A phenylalanine at the end of a helix is the landmark of this site on the PTS system fructose IIA component from Lactobacillaceae, and a 68-residue minibinder gathers hydrophobic side chains around its ring.

Target sequence: MKNIQTIITGHGKYATGIRSAIELLAGPQDSFKYIDFSEGMSEEDLTREFNKNINTKLTLIFCDLVGGTPYKVAAKLAFENKNIKVVAGCNLASLLETIFNQYNSLDNYANELVKISKMGTQILELDDISSENEISKDGI

Starting binder: GFEELAEELLALVREFSAAPAGEKPRIAAEAQRVARRMRRRAEPFHRRYVRLLRRVVEGMVRQVRANQ

In silico complex, binder last:
């Protein structure tokens, strides 16, 4: 069965921070790899870390920020390798909602991650707190 | 309450991730039962979280069916 590998990457401890949340919520995920772009790393160092994990499997690279160094390095790799797709600016909910899903294409997976991220991003609106009829006031 | 059921559901999600294939159907079925109980306790405030966790459980069920 084909598996899509997901490489989570970003500035500082972004990737290991995401790992911490994913493992708290869903446990260790063998299909997830985590690469932090830490202080002192060059673009070449980061490329080397990506290449340690890139293989013949379909690979989704999940970056913190559009236009940042992890994104730039990932984009260069994706330009050269059709088995790599890149997303950036997606959220924890997108990884969690898709965590057990099977995808037969990187495009479908990437589109789902973006869709979920957009749908799950919101401002708390006080009108969304239910009226007297929807929020229990007495509890008992 | 809701929070306790949500924690119970997440424990089942973690168990599912670690479980061998033969155990996954039982865990997914239990997760479905807990998710239904959790949804019954949900307030409107919880709506998005309930939706997220239900989708996780649906993914567990799909994975089980794909491996049968």
């Amino acid at each position: 069965m084909k598996n899509i590998q997901t490489i989570i990457t970003g500035h500082g401890k972004y990737a290991t921070g995401i790992r911490s949340a994913i493992e708290l919520l869903a446990g260790p995920q063998d299909s997830f790899k985590y690469i932090d772009f830490s202080e002192g790393m060059s673009e070449e160092d980061l490329t080397r870390e990506f290449n340690k994990n890139i293989n013949t499997k379909l690979t989704l690279i999940f970056c913190d920020l559009v236009g940042g160094t992890p994104y730039k390095v990932a984009a260069k790799l994706a330009f050269e390798n059709k088995n790599i797709k890149v997303v950036a600016g997606c959220n924890l909910a997108s990884l969690l909602e898709t965590i057990f899903n099977q995808y037969n294409s990187l495009d479908n997976y990437a589109n789902e991650l973006v869709k979920i991220s957009k749908m799950g991003t919101q401002i708390l609106e006080l009108d969304d707190i239910s009226s007297e009829n929807e929020i229990s006031k007495d509890g008992i | 309450g809701f929070e306790e059921l949500a924690e119970e559901l997440l424990a089942l999600v973690r168990e599912f991730s670690a479980a061998p294939a033969g155990e996954k159907p039982r865990i997914a079925a239990e997760a479905q039962r807990v998710a239904r109980r959790m949804r019954r306790r949900a307030e409107p405030f919880h709506r998005r979280y309930v939706r997220l966790l239900r989708r996780v459980v649906e993914g567990m069920v799909r994975q089980v069916r794909a491996n049968q």

Every structure and every effect on binding described here comes from computation, not experiment.

That phenylalanine is target F100, and it meets binder V13 and F16 from helix 1, and V56 and M60 from helix 3. Helix 1 also follows the target from L24 to Q29, while helix 3 lies across A93, L96 and E97. Each trial changes the parent, meaning the best binder so far.

## Trial 1: R14Y

Were the binder to take on R14Y, the predicted result would be weaker binding. In helix 1, R14 hydrogen-bonds to the backbone of target L24 and rests against A26. The tyrosine variant cannot be placed reliably, but a rigid ring is plausibly a poor substitute for a long, flexible donor.

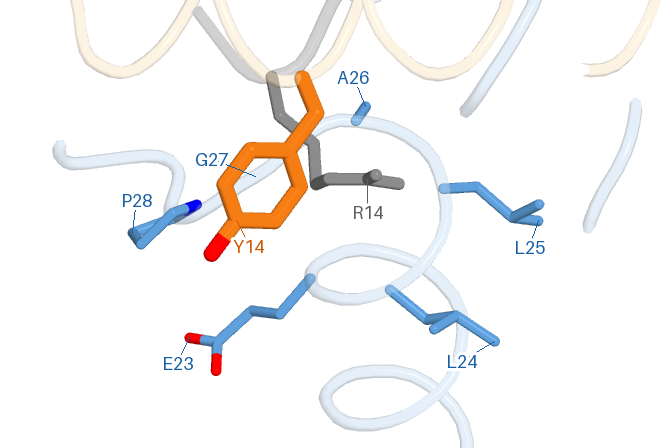
R14Y beside target L24, A26 and G27, with the old side chain gray, the new one orange and target residues blue. The close-ups each come from a single predicted structure, whose polar contacts are dashed; the text counts only contacts that most of the models share.

## Trial 2: R14N

Next comes R14N, which hurts modelled binding. Asparagine can donate hydrogen bonds but is much shorter than arginine, and its placement is also uncertain. Both replacements suggest that reaching the backbone of target L24 takes length and flexibility together, and R14 stays.

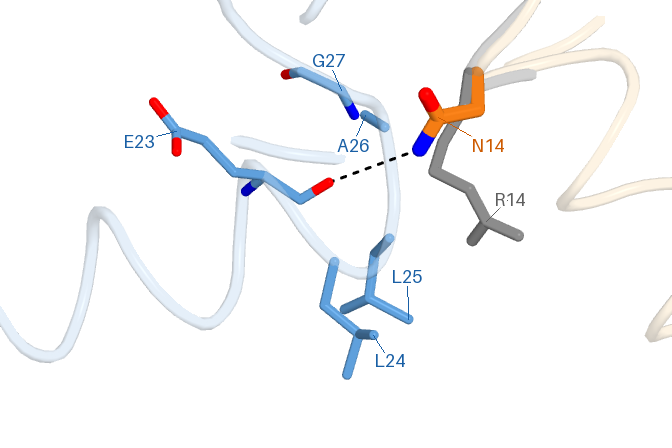
R14N with target residues E23 through G27.

## Trial 3: M60L

If M60L were made, binding would be expected to suffer badly. M60 lies against target F100 from helix 3, and with leucine no dependable bound arrangement emerges. Both are hydrophobic, so I suspect shape: unbranched methionine can bend around a ring where leucine may not fit.

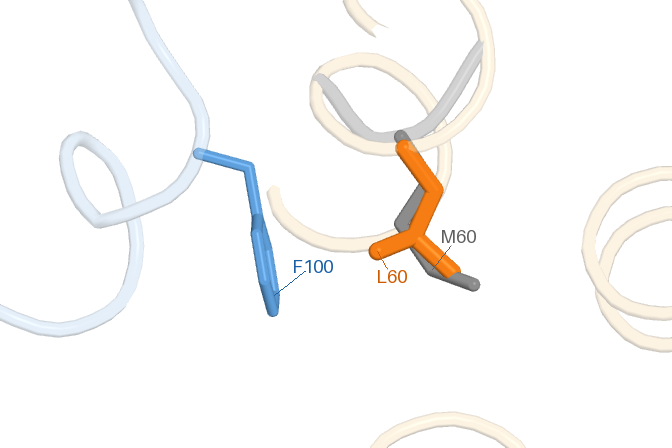
M60L next to target F100.

## Trial 4: V13F

If V13F is introduced, the computed verdict is better binding. This helix 1 position contacts target A26 and F100 both before and after, but the larger ring probably fills the space between them more completely. Binder Q63 also gains a hydrogen bond to the backbone of F100. The variant becomes the parent.

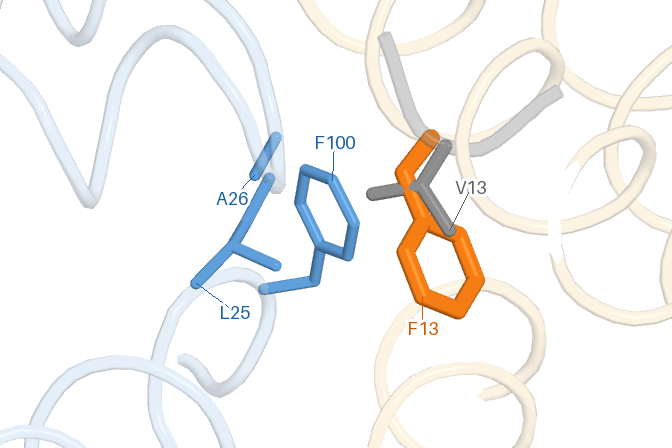
V13F among target L25, A26 and F100.

## Trial 5: P44V

With P44V, the predicted result is a large loss of binding. P44, at the start of helix 3, only grazes target E132, and the variant has no trustworthy placement, so contacts do not explain the loss. Proline may help set the local backbone geometry.

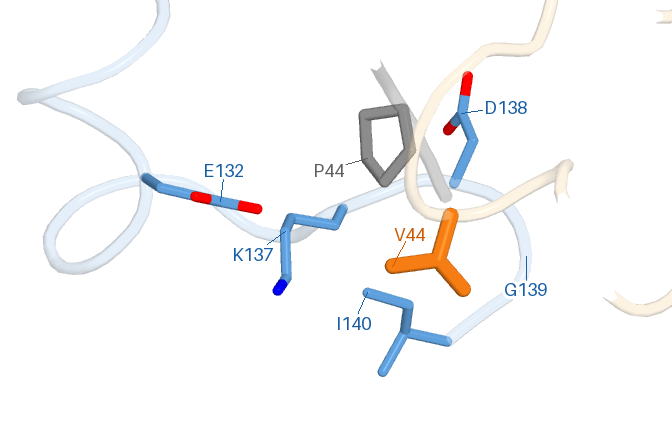
P44V laid onto the earlier design's pose, near target E132 and K137 through I140.

## Trial 6: L10I

The change evaluated here, L10I, neither helps nor hurts modelled binding appreciably. Either isomer reaches target L25 from helix 1, so this hydrophobic contact seems indifferent to where the side chain branches. The parent keeps leucine.

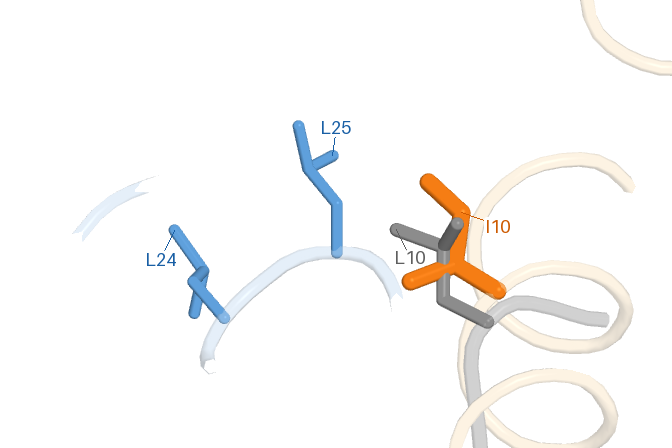
L10I beside target L24 and L25.

## Trial 7: V56I

If V56I were made, predicted binding would be compromised. Isoleucine keeps valine's contacts from helix 3 to target L96 and F100, and binder L52 picks up E97 relative to the parent. With no contact lost, my guess is that the extra carbon crowds a close fit.

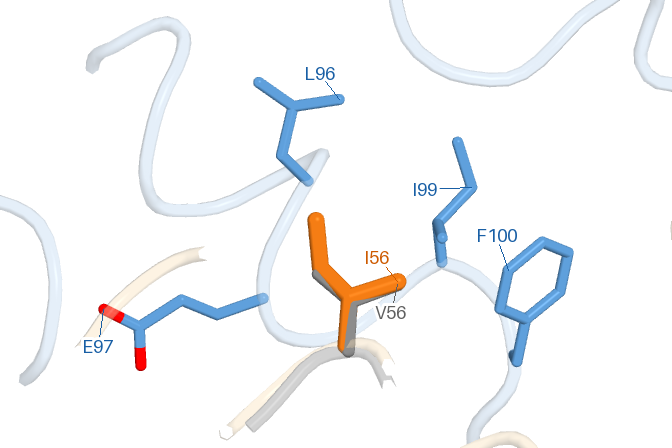
V56I facing target L96, E97, I99 and F100.

## Trial 8: R48Y

For R48Y, the computed verdict is improvement. In helix 3, R48 hydrogen-bonds to the backbone of target M119 and to Q122, which it also leans on. Tyrosine trades those interactions for packing against M119 and G120, while binder R51 gains contact with M119 and V56 with E97. A flat ring probably suits the exposed backbone at a glycine. Y48 is carried forward alongside F13.

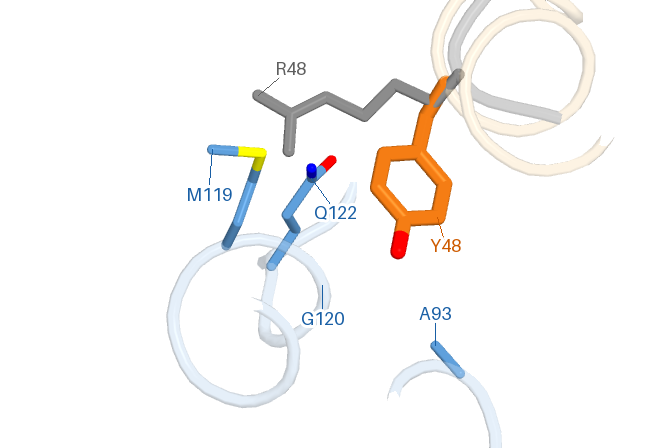
R48Y with target A93, M119, G120 and Q122.

## Trial 9: V56A

Were the parent to take on V56A, predicted binding would be about the same. Valine sits against target L96, E97 and F100, which alanine hardly reaches. New contacts from binder F13 to target L96, and binder Q63 to target Q102, may compensate. V56 is retained.

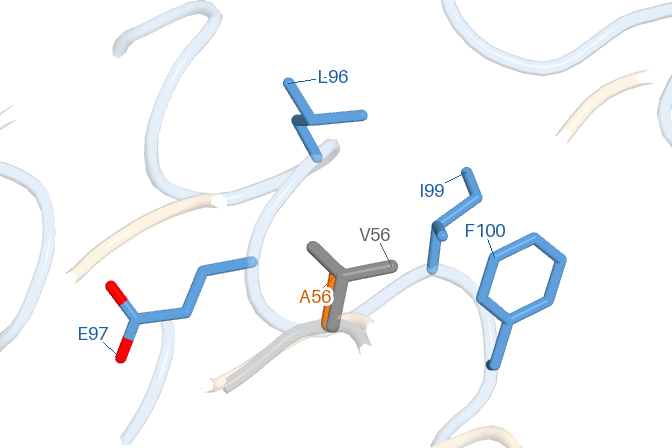
V56A opposite target L96, E97, I99 and F100.

## Trial 10: L52F

Evaluation turns to L52F, which hurts modelled binding. The ring keeps leucine's contacts from helix 3 to target A93 and L96 and adds E97, and binder Q63 gains Q102. Binder V56, however, loses L96, which suggests that the added bulk props the helix away from the target.

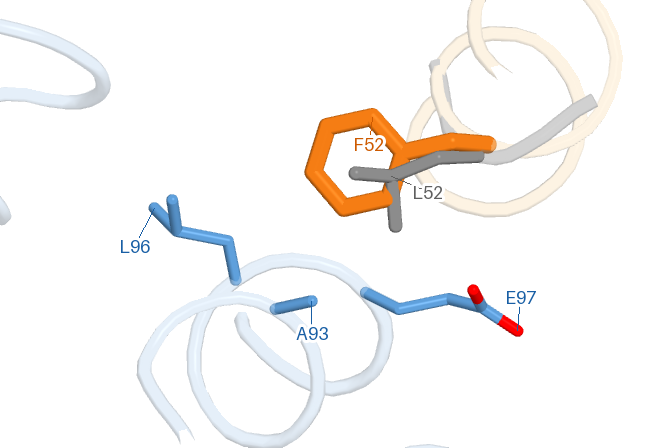
L52F against target A93, L96 and E97.

## Trial 11: E43R

If E43R were made, binding would be expected to improve. E43, in the loop before helix 3, has no persistent target contact, and arginine only brushes target E132. Direct contact explains little, but reversing the charge near a glutamate could turn repulsion into attraction. R43 joins the parent.

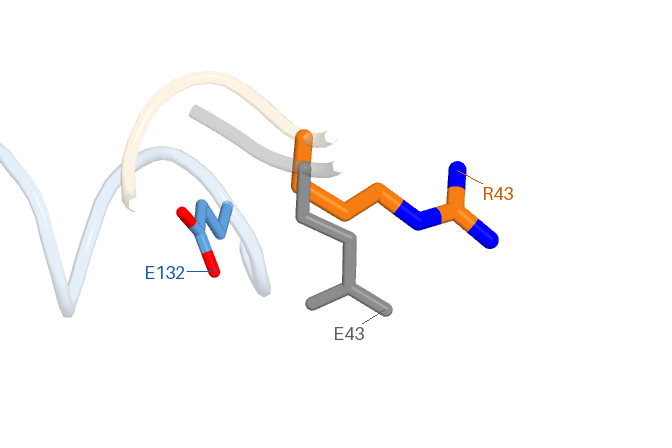
E43R near target E132.

## Trial 12: V56Y

If V56Y is introduced, the computed verdict is severe impairment. Valine fits against target L96, E97 and F100, whereas the tyrosine variant finds no convincing position on the target. A size limit would account for the series: alanine is tolerated, isoleucine costs something and tyrosine costs far more.

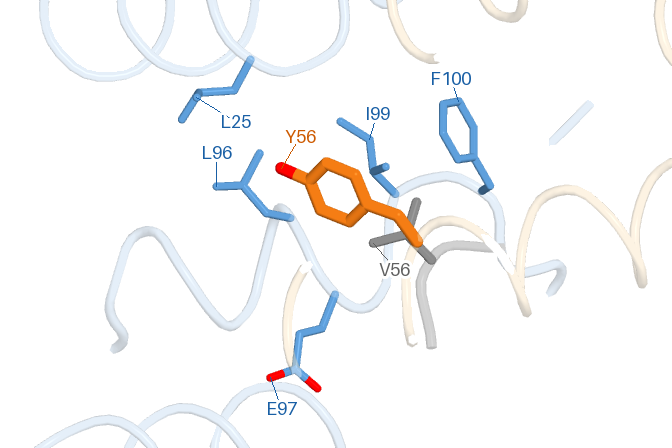
V56Y amid target L25, L96, E97 and F100.

## Trial 13: F13P

With F13P, the predicted result is much weaker binding. Proline still touches target A26 and F100, but binder L10 loses target L25, V56 loses E97, and Q63 loses its hydrogen bond to F100. A new contact from binder R43 to target I135 and a hydrogen bond from Y48 to E97 do not make up for this. Besides removing the aromatic ring, proline probably distorts helix 1.

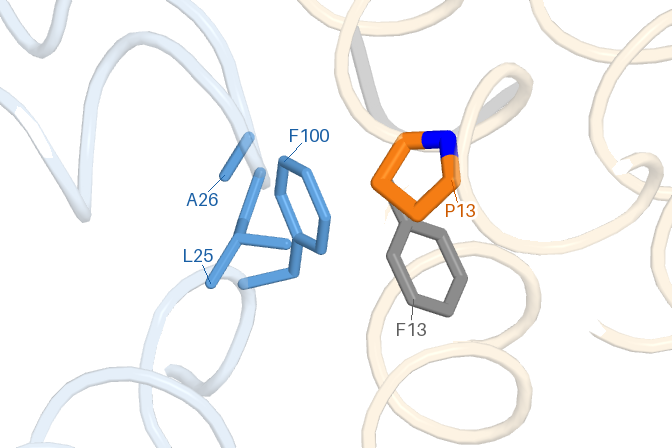
F13P with target L25, A26 and F100.

## Trial 14: F45N

Modelled binding is neither helped nor hurt much by F45N. Early in helix 3, F45 lies against target E132, and asparagine keeps that contact while adding a hydrogen bond. The bond may merely offset the lost ring surface, since water competes for such polar partners. F45 stays.

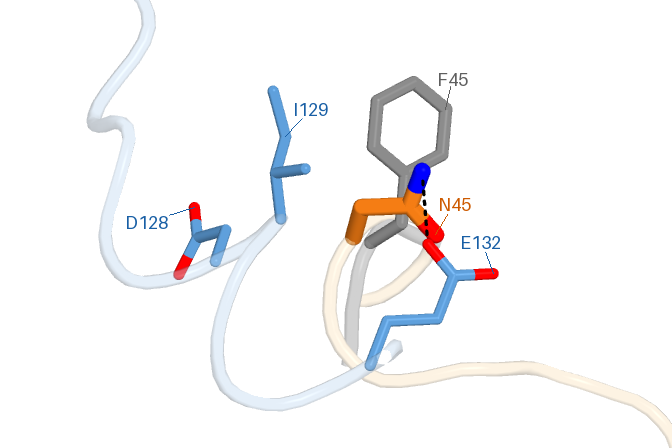
F45N near target D128, I129 and E132.

## Trial 15: N67E

If N67E were made, predicted binding would be essentially untouched. At the end of helix 3, N67 skims target Q102, while glutamate instead hydrogen-bonds to the backbone of target M1. Chain ends are often mobile, which may be why this adds so little. The change is not kept.

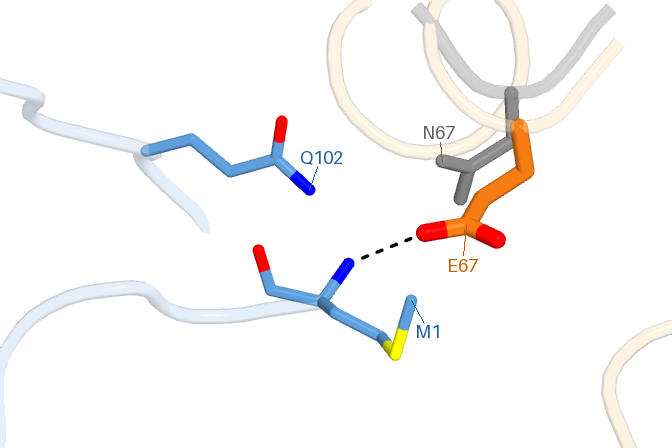
N67E with target M1 and Q102.

## Trial 16: S17P

For S17P, the computed verdict is impairment. From helix 1, S17 hydrogen-bonds to target Q29 and the backbone of A26. Proline offers contact with F100 instead, but it has no hydrogen-bond donor, and losing those polar anchors is the likely cost.

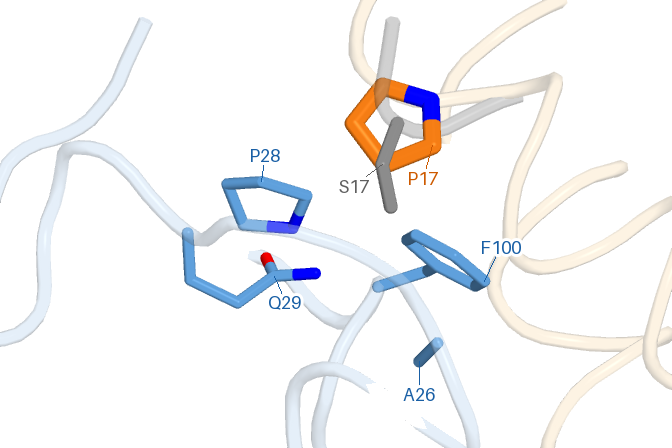
S17P among target A26, P28, Q29 and F100.

## Trial 17: F13I

Were the parent to take on F13I, the predicted result would be reduced binding. Isoleucine still meets target A26 and F100, but binder Y48 loses target M119 and V56 loses E97. Valine, proline and isoleucine all fall short of phenylalanine, suggesting that its broad ring helps seat helix 3 as well.

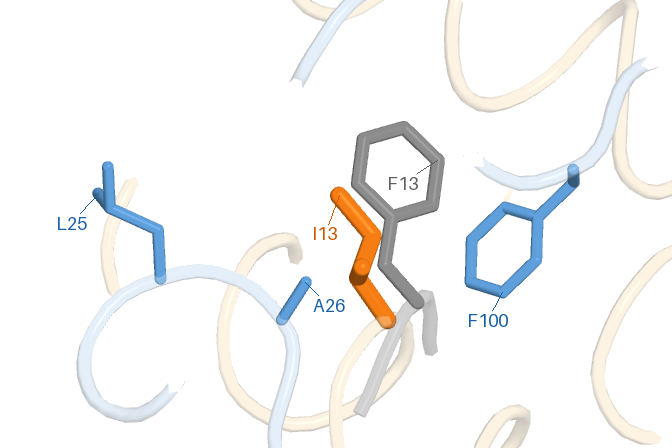
F13I beside target L25, A26 and F100.

## Trial 18: L52Y

Next is L52Y, which hurts modelled binding greatly. Tyrosine gives up leucine's contacts with target A93 and L96 and lies against E97 alone. As with phenylalanine, the ring seems too bulky, and the hydroxyl may make a nonpolar patch still less hospitable.

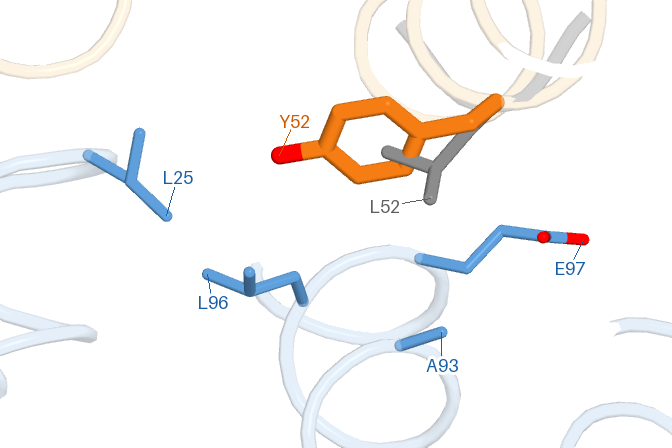
L52Y with target L25, A93, L96 and E97.

## Trial 19: L10I

If L10I were made in the present parent, which now carries Y48 and R43, predicted binding would again hardly move. Isoleucine keeps leucine's contact with target L25, and the change is not adopted.

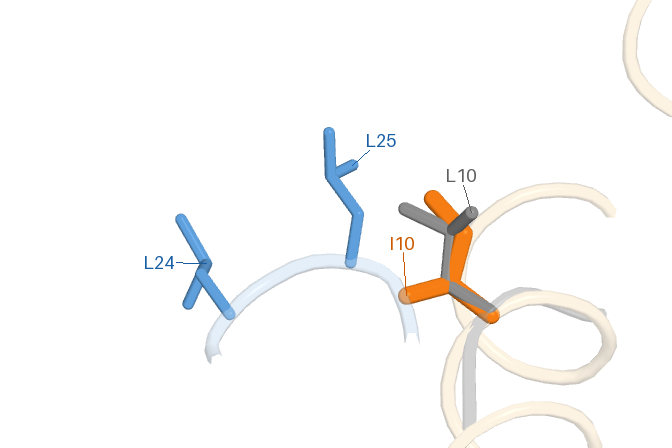
L10I alongside target L24 and L25.

## What this target wants

The best design carries V13F+E43R+R48Y and is predicted to bind far better than the start, with a confidently modelled interface.

Final binder: GFEELAEELLALFREFSAAPAGEKPRIAAEAQRVARRMRRRARPFHRYYVRLLRRVVEGMVRQVRANQ

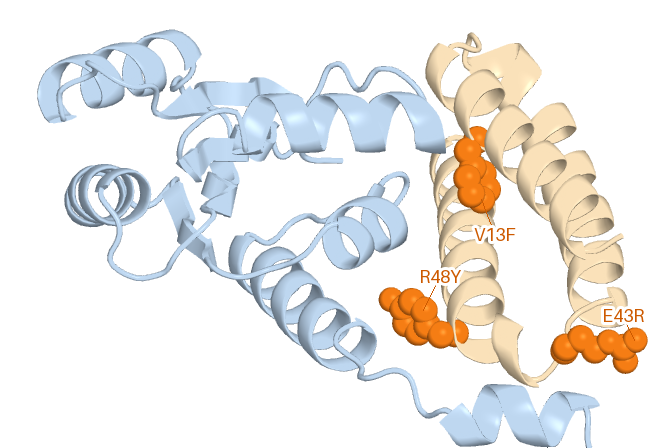
The final complex, with the target pale blue, the binder pale orange and the side chains that differ from the start as orange spheres.

The predictions favor a fitted hydrophobic cluster around target F100 and L96: phenylalanine at binder position 13, flexible methionine at 60, leucine at 52, and nothing larger than valine at 56. F16 completes the cluster, though it is never varied. Beside it, they favor tyrosine at 48 against target M119 and G120, and accept leucine or isoleucine at 10 against L25.

Around that core, they favor keeping binder R14 and S17 for hydrogen bonds to the target's L24 to Q29 stretch, and arginine over glutamate at 43, near target E132. Binder R55 forms a salt bridge with target E97, and R62 and Q63 hydrogen-bond to N101 and the F100 backbone respectively, although no trial tests them directly.

The changes to avoid, on these predictions, are aromatic rings at 52, added bulk at 56, leucine at 60, proline at 13 or 17, and valine in place of P44. Extra hydrogen bonds from positions 45 and 67 bring no clear computed gain.